# Side-chain replacements in a minibinder for 6-pyruvoyl tetrahydrobiopterin synthase

The starting design is a 67-residue minibinder with three helices and one strand, set against 6-pyruvoyl tetrahydrobiopterin synthase from *Caldiarchaeum subterraneum*. All structures and binding outcomes here are computed predictions, not experimental measurements.

Target sequence: MTDTTTKHIRGFGNLISDIKEVRVKKLQIGGPSINFDYAHFLPNSPKCGVLHGHSSMVMVTVVGEVVDDMVVEFGELKKTVKKIVDEMDHKLIVCLKYVEKVDENTVCVSFDGIGGHYELFLPVSSVYVIERDSTVENISEHIANRLKAVMPKNIRKIHVRMTEGFGKSATSST

Starting binder: QSVEDMSPEEKRQLDREIDRELAEAAARGDPDAVGVSNSGPDDDADREAARRAAQSGQQLLQDFLNQ

Predicted structure:
């Protein structure tokens, strides 16, 4: 054990050396347990202005210092990501601006898109809202922000990569 | 040594070194060099923005319906 007096006497150079010995590593998780399916629409898109869905693959990367021989426990990270994506799985992911209350259990989602006007009367439980249009970029950022709120302090960076499953399975089959 | 035991200056130095390493990885084309920082918010407005950004879409919808 280095006592407290020894640490204070080491001077600035020794303190910088201690900081530099903090190892920074990244961990990456992905796979079927954290994939999910969702529906969405993007009214101003020439191709996505209709109601449609994706099977999405999710990859999460965290960067942080090693604490007790790990950046974060793999099982706990996987469990945390799974909880977040399971809330979105099989949901219509939609910007709140398109949503109106019908009653305690029902919302109306409406937009003008390709071919005309759309109105969907949906159970509250089938809808997941975000505050921006539900592009893959905005959904992945939402997941990253959800993770940031629960990650331990040694985690310095979180990256979420999502795919819109079309054709991506074909490339991974090589 | 734990990050929790570091002075504010030591934490800033560590953050700069991590940012430098990530920038070097990005220059090499590492796809994992981009993401969301886990640095804490600096003031009350930043804390509120972070809280809203972290809210589940189920909770956001429920709050909307209760208005």
């Amino acid at each position: 054990m280095t006592d407290t007096t020894t640490k204070h006497i080491r001077g600035f150079g020794n303190l910088i050396s201690d900081i530099k010995e903090v190892r920074v590593k990244k961990l990456q998780i992905g796979g079927p347990s954290i994939n999910f399916d969702y529906a969405h629409f993007l009214p101003n898109s020439p191709k996505c202005g209709v109601l449609h869905g994706h099977s999405s693959m999710v990859m999460v990367t965290v960067v942080g210092e090693v604490v007790d021989d790990m950046v974060v426990e793999f099982g706990e990270l996987k469990k945390t990501v799974k909880k977040i994506v399971d809330e979105m799985d099989h949901k219509l992911i939609v910007c709140l601006k398109y949503v109106e209350k019908v009653d305690e259990n029902t919302v109306c989602v409406s937009f003008d898109g390709i071919g005309g006007h759309y109105e969907l009367f949906l159970p509250v439980s089938s809808v997941y809202v975000i505050e921006r249009d539900s592009t893959v970029e905005n959904i992945s950022e939402h997941i990253a922000n959800r993770l940031k709120a629960v990650m331990p302090k040694n985690i310095r960076k979180i990256h979420v990569r999502m795919t819109e499953g079309f054709g991506k399975s074909a490339t991974s089959s090589t | 040594q734990s990050v929790e035991d570091m002075s504010p200056e030591e934490k800033r130095q560590l953050d700069r070194e991590i940012d430098r390493e990530l920038a070097e990885a990005a220059a090499r084309g590492d796809p994992d060099a981009v993401g969301v920082s886990n640095s804490g918010p600096d003031d009350d407005a930043d804390r509120e923005a972070a809280r809203r950004a972290a809210q589940s879409g189920q909770q956001l919808l429920q709050d909307f319906l209760n208005q």

The binder's strand pairs with the target strand carrying Arg156 and Ile158, and its first helix lies against target Ile19, Arg156 and Lys157. Its second helix reaches target Asn145 and Arg146, while the third covers a hydrophobic patch including target Leu96, Val124 and Val129. Each mutant is made from the running best and compared with it.

## E10I

Binder Glu10, in the first helix, has no steady contact with the target. What happens when it becomes a hydrophobic isoleucine?

Result: The mutant scores below the starting design, which remains the running best. No reliable bound arrangement emerges, so contacts cannot explain the loss. Isoleucine may suit this helix less well than glutamate.

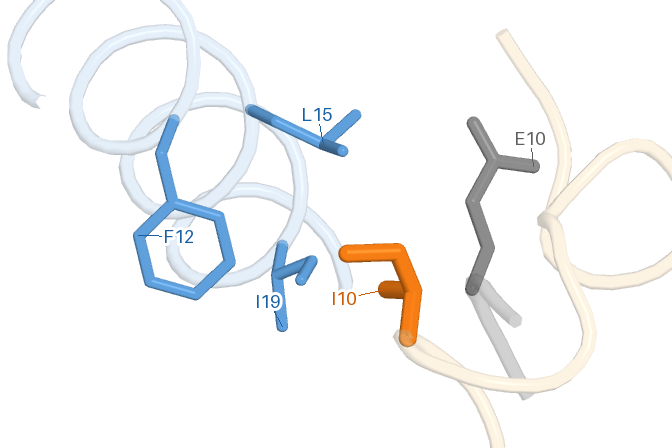
E10I near target Phe12, Leu15 and Ile19, with the old side chain gray, the new one orange and target residues blue. In every panel, a dashed line is a polar contact in that particular model; some don't hold up in repeat predictions, and the text doesn't count them.

## A54G

Binder Ala54, in the second helix, hydrogen-bonds through its backbone to target Arg146. What does removing its methyl group do?

Result: Predicted affinity rises, and A54G is carried forward. Gly54 only grazes target His142, Asn145 and Arg146. Elsewhere, binder Glu4 meets target Lys153, binder Val36 meets target Glu137, and binder Ser39 hydrogen-bonds to target Lys148. Glycine's flexibility probably lets the rest of the binder settle differently.

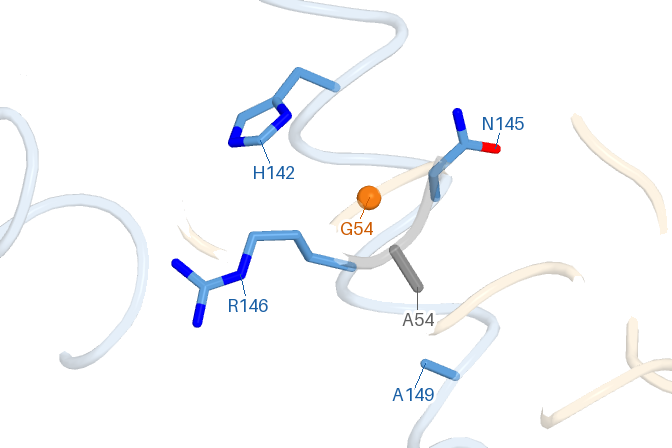
A54G beside target His142, Asn145, Arg146 and Ala149.

## P31S

Binder Pro31, in the loop before the strand, brushes target Arg161. How does a more flexible serine compare?

Result: It is inferior by the score and is dropped. Ser31 has no lasting contact. Binder Leu22 reaches target Val63, but the losses include binder Asp32's backbone hydrogen bond to target His159. Proline may hold the approach to the strand in shape.

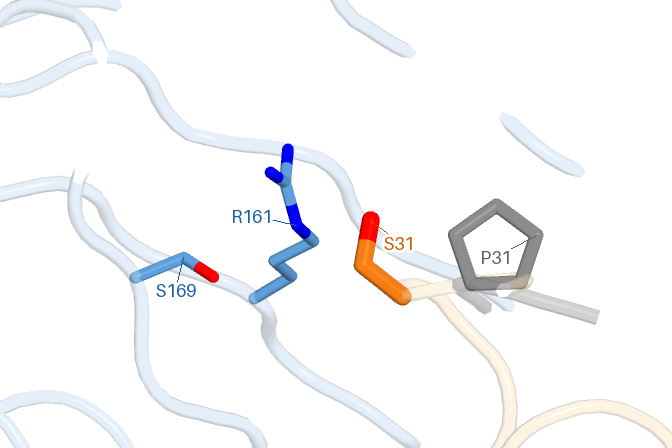
P31S with target Arg161 and Ser169.

## Q55R

Binder Gln55, in the loop between the second and third helices, lightly touches target His142. What follows from arginine's positive charge here?

Result: The score is about level, so glutamine stays. Arg55 skims target Glu131 and His142 without forming a salt bridge. Binder Glu10 gains one with target Lys20, while binder Val36 leaves target Glu137, changes that may offset each other.

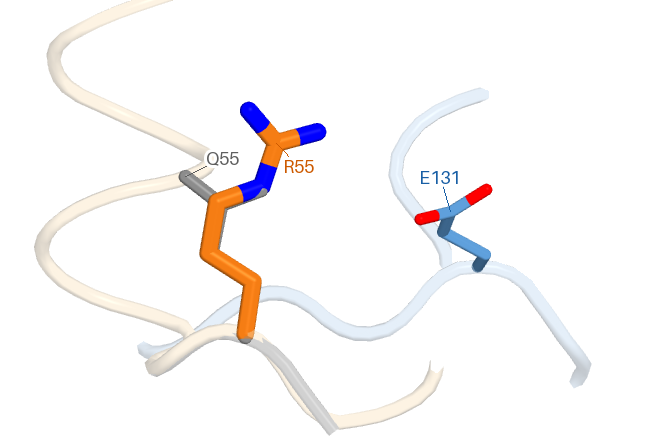
Q55R near target Glu131.

## G40F

Binder Gly40, just past the strand, shares a backbone hydrogen bond with target Arg156 in the running best. What happens with a phenylalanine in its place?

Result: Predicted affinity falls, and glycine is retained. Phe40 rests against target Met151, Ile155 and Arg156, but the backbone pairing disappears, as does binder Ser39's hydrogen bond to target Lys148. The new packing apparently cannot pay for disturbing the backbone.

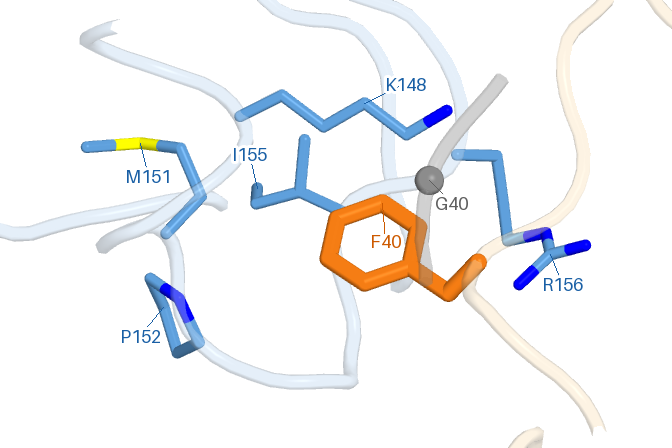
G40F with target Lys148, Met151, Ile155 and Arg156, the old binder laid onto the new pose.

## G57E

Binder Gly57, at the start of the third helix, hydrogen-bonds through its backbone to target Tyr128. What is the effect of glutamate here?

Result: The mutant scores far below the running best and is discarded. It has no trustworthy pose to inspect. A backbone this close to the target plausibly leaves no room for a long, charged side chain.

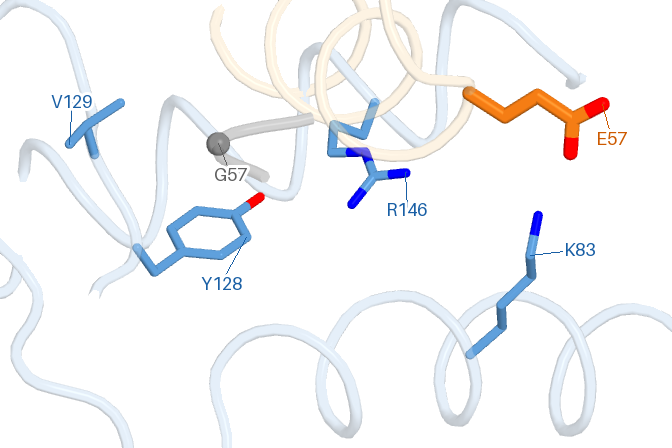
G57E with target Lys83, Tyr128, Val129 and Arg146, the mutant laid onto the earlier design's pose.

## Q55M

Binder Gln55 still makes only a glancing contact with target His142. How does methionine, similar in length but nonpolar, fare?

Result: Predicted affinity falls, so this replacement is left behind. Met55 merely brushes target His142 and Arg146. Binder Gln58 gains a hydrogen bond to target Val127's backbone, but contacts with target Ile19, Lys153 and His159 are lost. Since arginine is tolerated, this probably exposed position seems to prefer polar residues.

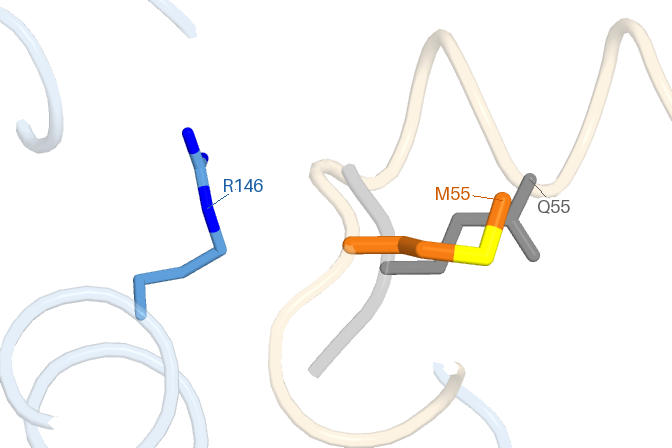
Q55M near target Arg146.

## N38V

Binder Asn38 now hydrogen-bonds to target Asn145 and pairs its backbone with target Ile158. In the starting design it pairs with Arg156, so the modelled strand has slid by two residues. What does valine do in this setting?

Result: The mutant is superior by the score and becomes the running best. Val38 keeps the backbone pairing and nestles against target Ala144, Lys148 and Ile158, while binder Ser37 gains contact with target Lys157. Valine favors strands, and covering this largely nonpolar spot likely outweighs the lost side-chain hydrogen bond.

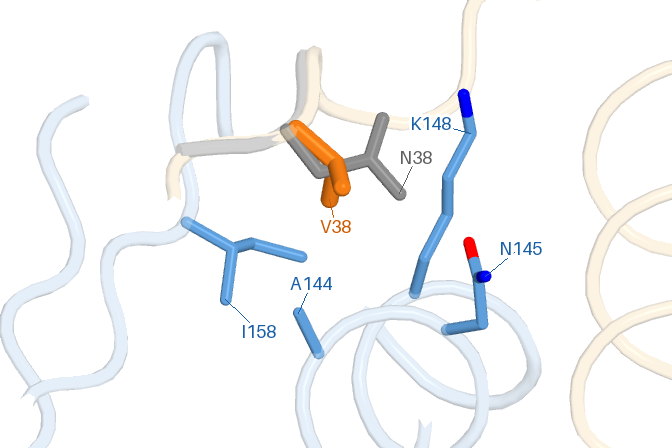
N38V among target Ala144, Asn145, Lys148 and Ile158.

## E17Q

Binder Glu17, in the first helix, grazes target Ile19. What happens when glutamine removes its charge?

Result: Predicted affinity is essentially unchanged, and glutamate stays. Gln17 lies at the fringe of target Ile16 and Ser17, and binder Glu4 touches target Lys153. With no salt bridge to lose, the charge seems to matter little.

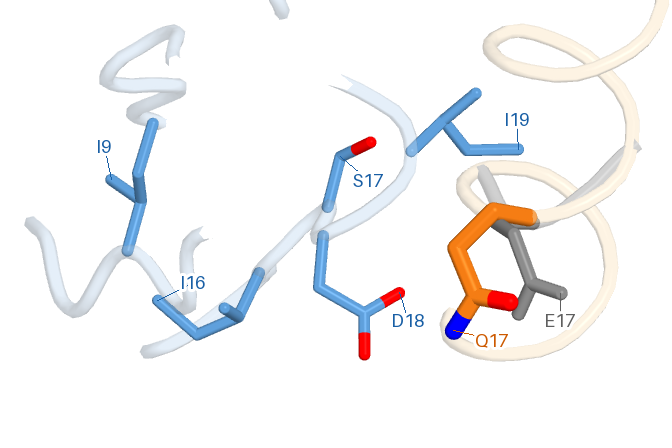
E17Q near target Ile16, Ser17, Asp18 and Ile19.

## P41G

Binder Pro41, in the loop after the strand, leans on target Lys148 and Met151. How does the design respond to glycine there?

Result: It scores below the running best, so proline remains. Gly41 scarcely reaches target Lys148 and Lys153. Despite new hydrogen bonds to target Arg146 and Lys157, target Lys148 loses its hydrogen bond with binder Ser39 and its salt bridge with binder Asp46. Proline likely supplies both packing and a stiffness that positions its neighbors.

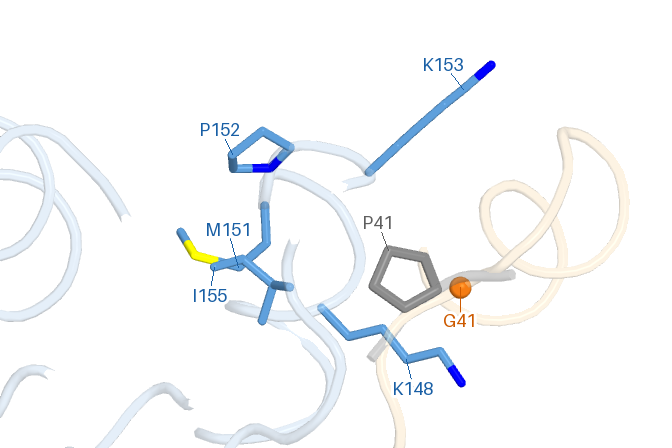
P41G beside target Lys148, Met151, Pro152 and Lys153.

## D32G

Binder Asp32, in the loop before the strand, packs and hydrogen-bonds with target Gln28, and its backbone bonds to target His159. What does a change to glycine do?

Result: The two designs score about the same, and aspartate is kept. Gly32 just touches target Glu164, and binder Val34 and Ser39 lose hydrogen bonds. The first helix may compensate: binder Glu21 forms a salt bridge with target Lys26, and binder Leu22 reaches target Thr61 and His159.

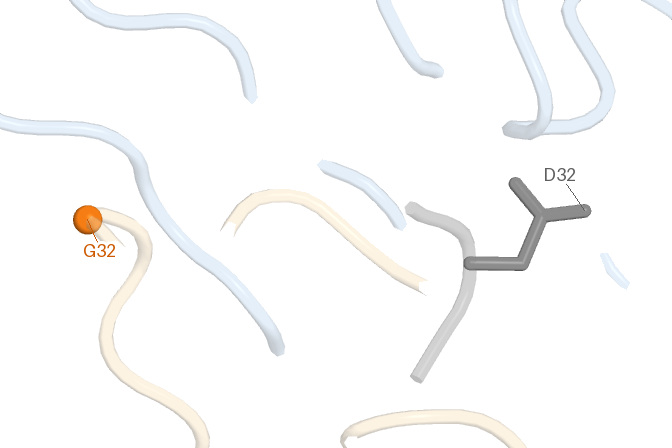
D32G, with the old binder laid onto the new pose and no target residue close enough to draw.

## G40N

Binder Gly40 pairs its backbone with target Arg156. How does asparagine, smaller and more polar than phenylalanine, do here?

Result: Predicted affinity falls sharply, and the mutant is set aside. Asn40 keeps the pairing and adds hydrogen bonds to the backbones of target Pro152 and Ile155. However, binder Ser39 and Asp46 lose their bonds to target Lys148, and binder Pro41 leaves target Met151. Both replacements tried here cost a bond to Lys148, suggesting that a side chain at this position displaces the surrounding segment.

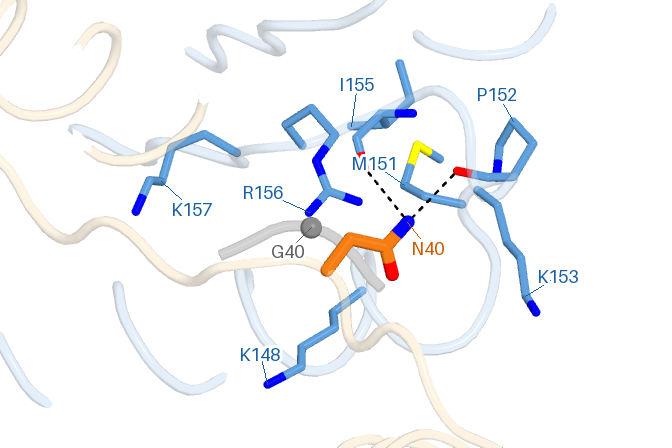
G40N with target Lys148, Met151, Pro152, Ile155 and Arg156.

## R51A

Binder Arg51, in the second helix, has only slight contact with target Ala149. What comes of shortening it to alanine?

Result: The score hardly moves, and arginine stays. Ala51 makes the same faint contact, with no changes elsewhere. The long, charged side chain appears to add little at this interface.

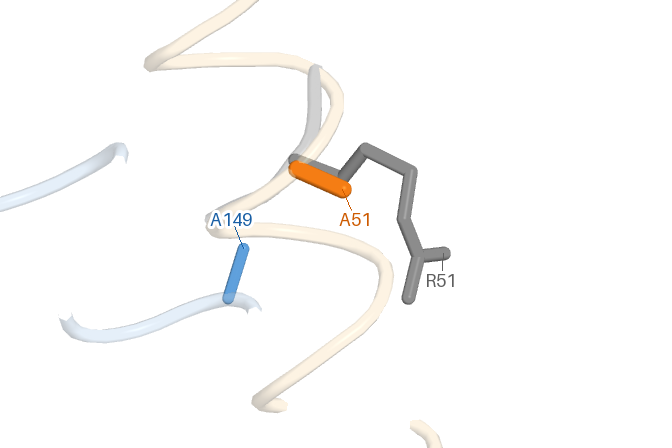
R51A near target Ala149.

## D19R

Binder Asp19, in the first helix, forms a salt bridge with target Lys157. What happens when arginine reverses the charge?

Result: The mutant is far inferior by the score and is not kept. Arg19 finds no stable partner. Binder Arg47 gains a hydrogen bond to target Ala149's backbone, and binder Met6 leaves target Val22. The likely cause is the broken salt bridge, perhaps with repulsion from target Arg156 and Lys157.

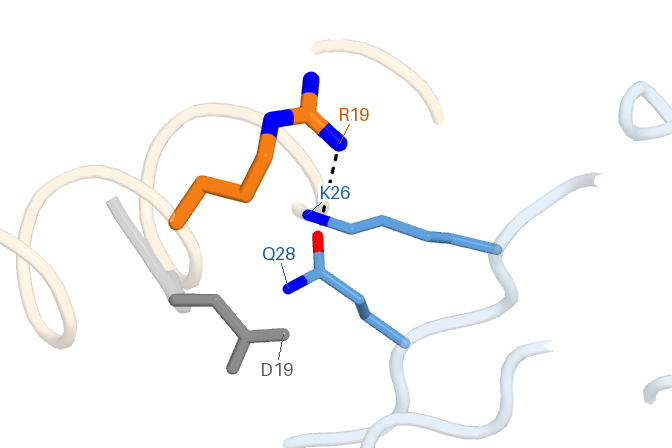
D19R with target Lys26 and Gln28, the old binder laid onto the new pose.

## Q62R

Binder Gln62, in the third helix, makes no consistent contact with the target. How does arginine compare?

Result: Predicted affinity holds steady, so glutamine remains. Arg62 also stays clear of the target, probably facing solvent. The helix gains contacts with target Val107 and Val129 and loses one with target Glu100, to no evident net effect.

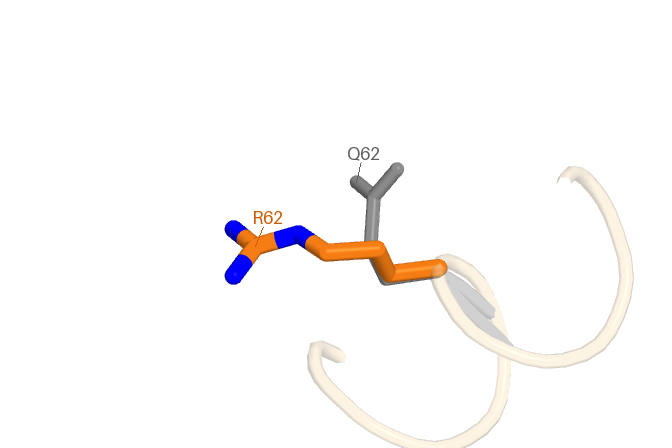
Q62R, with no target residue close enough to draw.

## L65V

Binder Leu65, near the end of the third helix, packs against target Lys101 and Val124, with a backbone hydrogen bond to Lys101. What does the shorter valine do?

Result: The mutant scores on a par with the running best, and leucine stays. Val65 keeps its contacts with target Lys101 and trades target Val124 for Glu104. Binder Gly54 and Gly57 gain backbone hydrogen bonds. This edge of the patch seems to accept either hydrophobic shape.

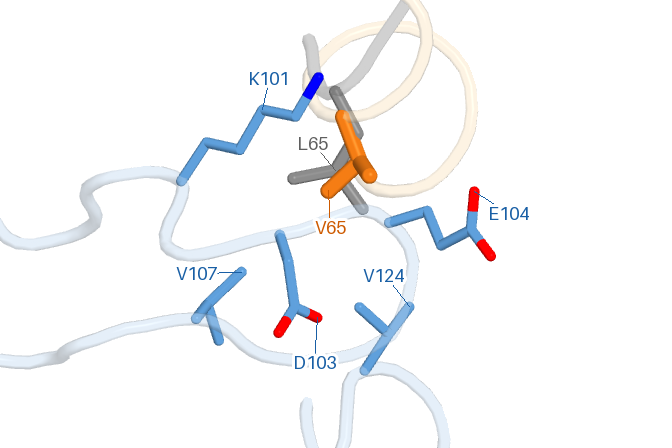
L65V among target Lys101, Glu104, Val107 and Val124.

## V3P

Binder Val3, in the N-terminal loop, packs against target Glu65 and Arg156 and bonds to Glu65 through its backbone. What follows from proline, which has no backbone NH?

Result: Predicted affinity is about the same, and valine is retained. Pro3 loses steady contact, binder Met6 takes over against target Glu65, and binder Lys11 comes near the like-charged target Arg156. The tail appears able to rearrange at little cost.

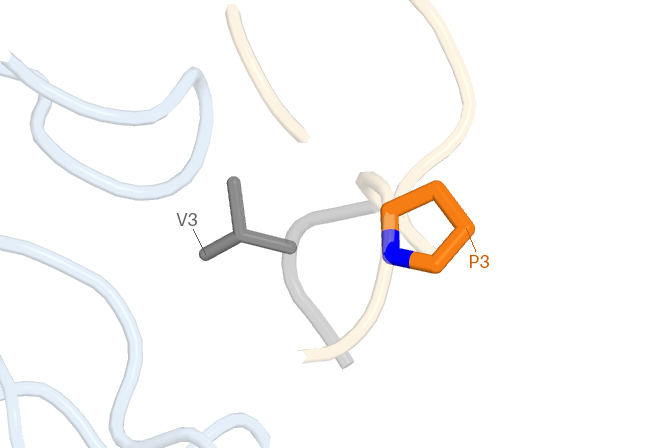
V3P, with the old binder laid onto the new pose and no target residue near enough to show.

## G35H

Binder Gly35, in the strand, only skims target His159, Val160 and Arg161. What happens when it becomes histidine?

Result: The mutant scores above the running best and replaces it. His35 hydrogen-bonds to target His159 and lies against both His159 and Arg161. Binder Leu22 and Ala33 gain packing, though binder Asp32, Val34 and Ser39 each give up a hydrogen bond. The polar ring probably fills space that glycine leaves open, and may also steady the strand.

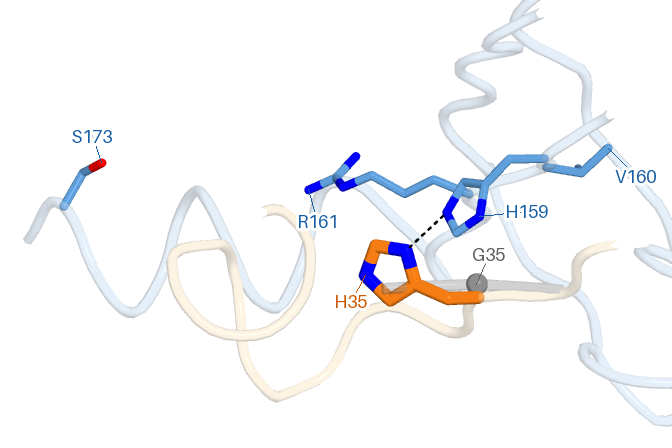
G35H with target His159, Val160, Arg161 and Ser173.

## What this target wants from a binder

The best design overall is A54G+N38V+G35H. It scores far above the starting design, and its interface is predicted with confidence.

Final binder: QSVEDMSPEEKRQLDREIDRELAEAAARGDPDAVHVSVSGPDDDADREAARRAGQSGQQLLQDFLNQ

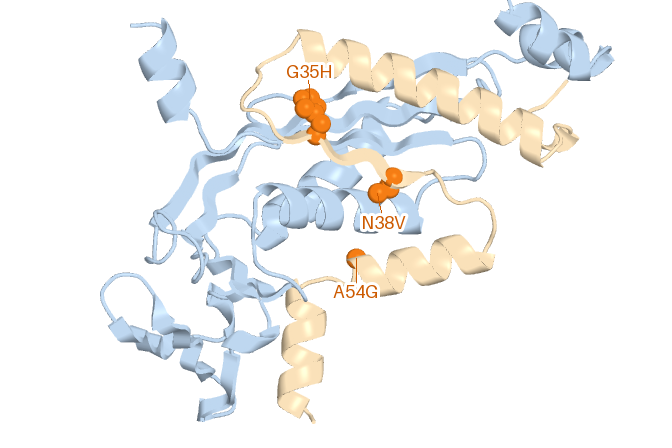
The final complex, with the target pale blue, the binder pale orange and side chains that differ from the start shown as orange spheres.

The predictions favor a strand whose binder positions 34, 36, 38 and 40 pair with the backbones of target Met162, Val160, Ile158 and Arg156. Position 38 suits a small, branched hydrophobe against target Ala144 and Ile158. Position 35 suits histidine, which both packs and hydrogen-bonds with target His159.

Acidic binder residues meet the target's positive charges: Asp19 pairs with Lys157, Asp15 and Asp42 with Arg156, and Asp46 with Lys148. Binder Leu60, Leu61 and Phe64 cover the hydrophobic patch around target Leu96 and Val129, with leucine or valine at position 65. Of these, only positions 19 and 65 are tested directly.

Backbone shape also matters in the models, which favor glycine at binder positions 40, 54 and 57 and proline at 31 and 41. The replacements tried at 3, 17, 32, 51 and 62 make little difference. The predictions argue against positive charge at 19, side chains at 40 or 57, and hydrophobic replacements at 10 or 55, and against new local contacts that cost the neighbors their hold on target Lys148 without a gain elsewhere to outweigh it.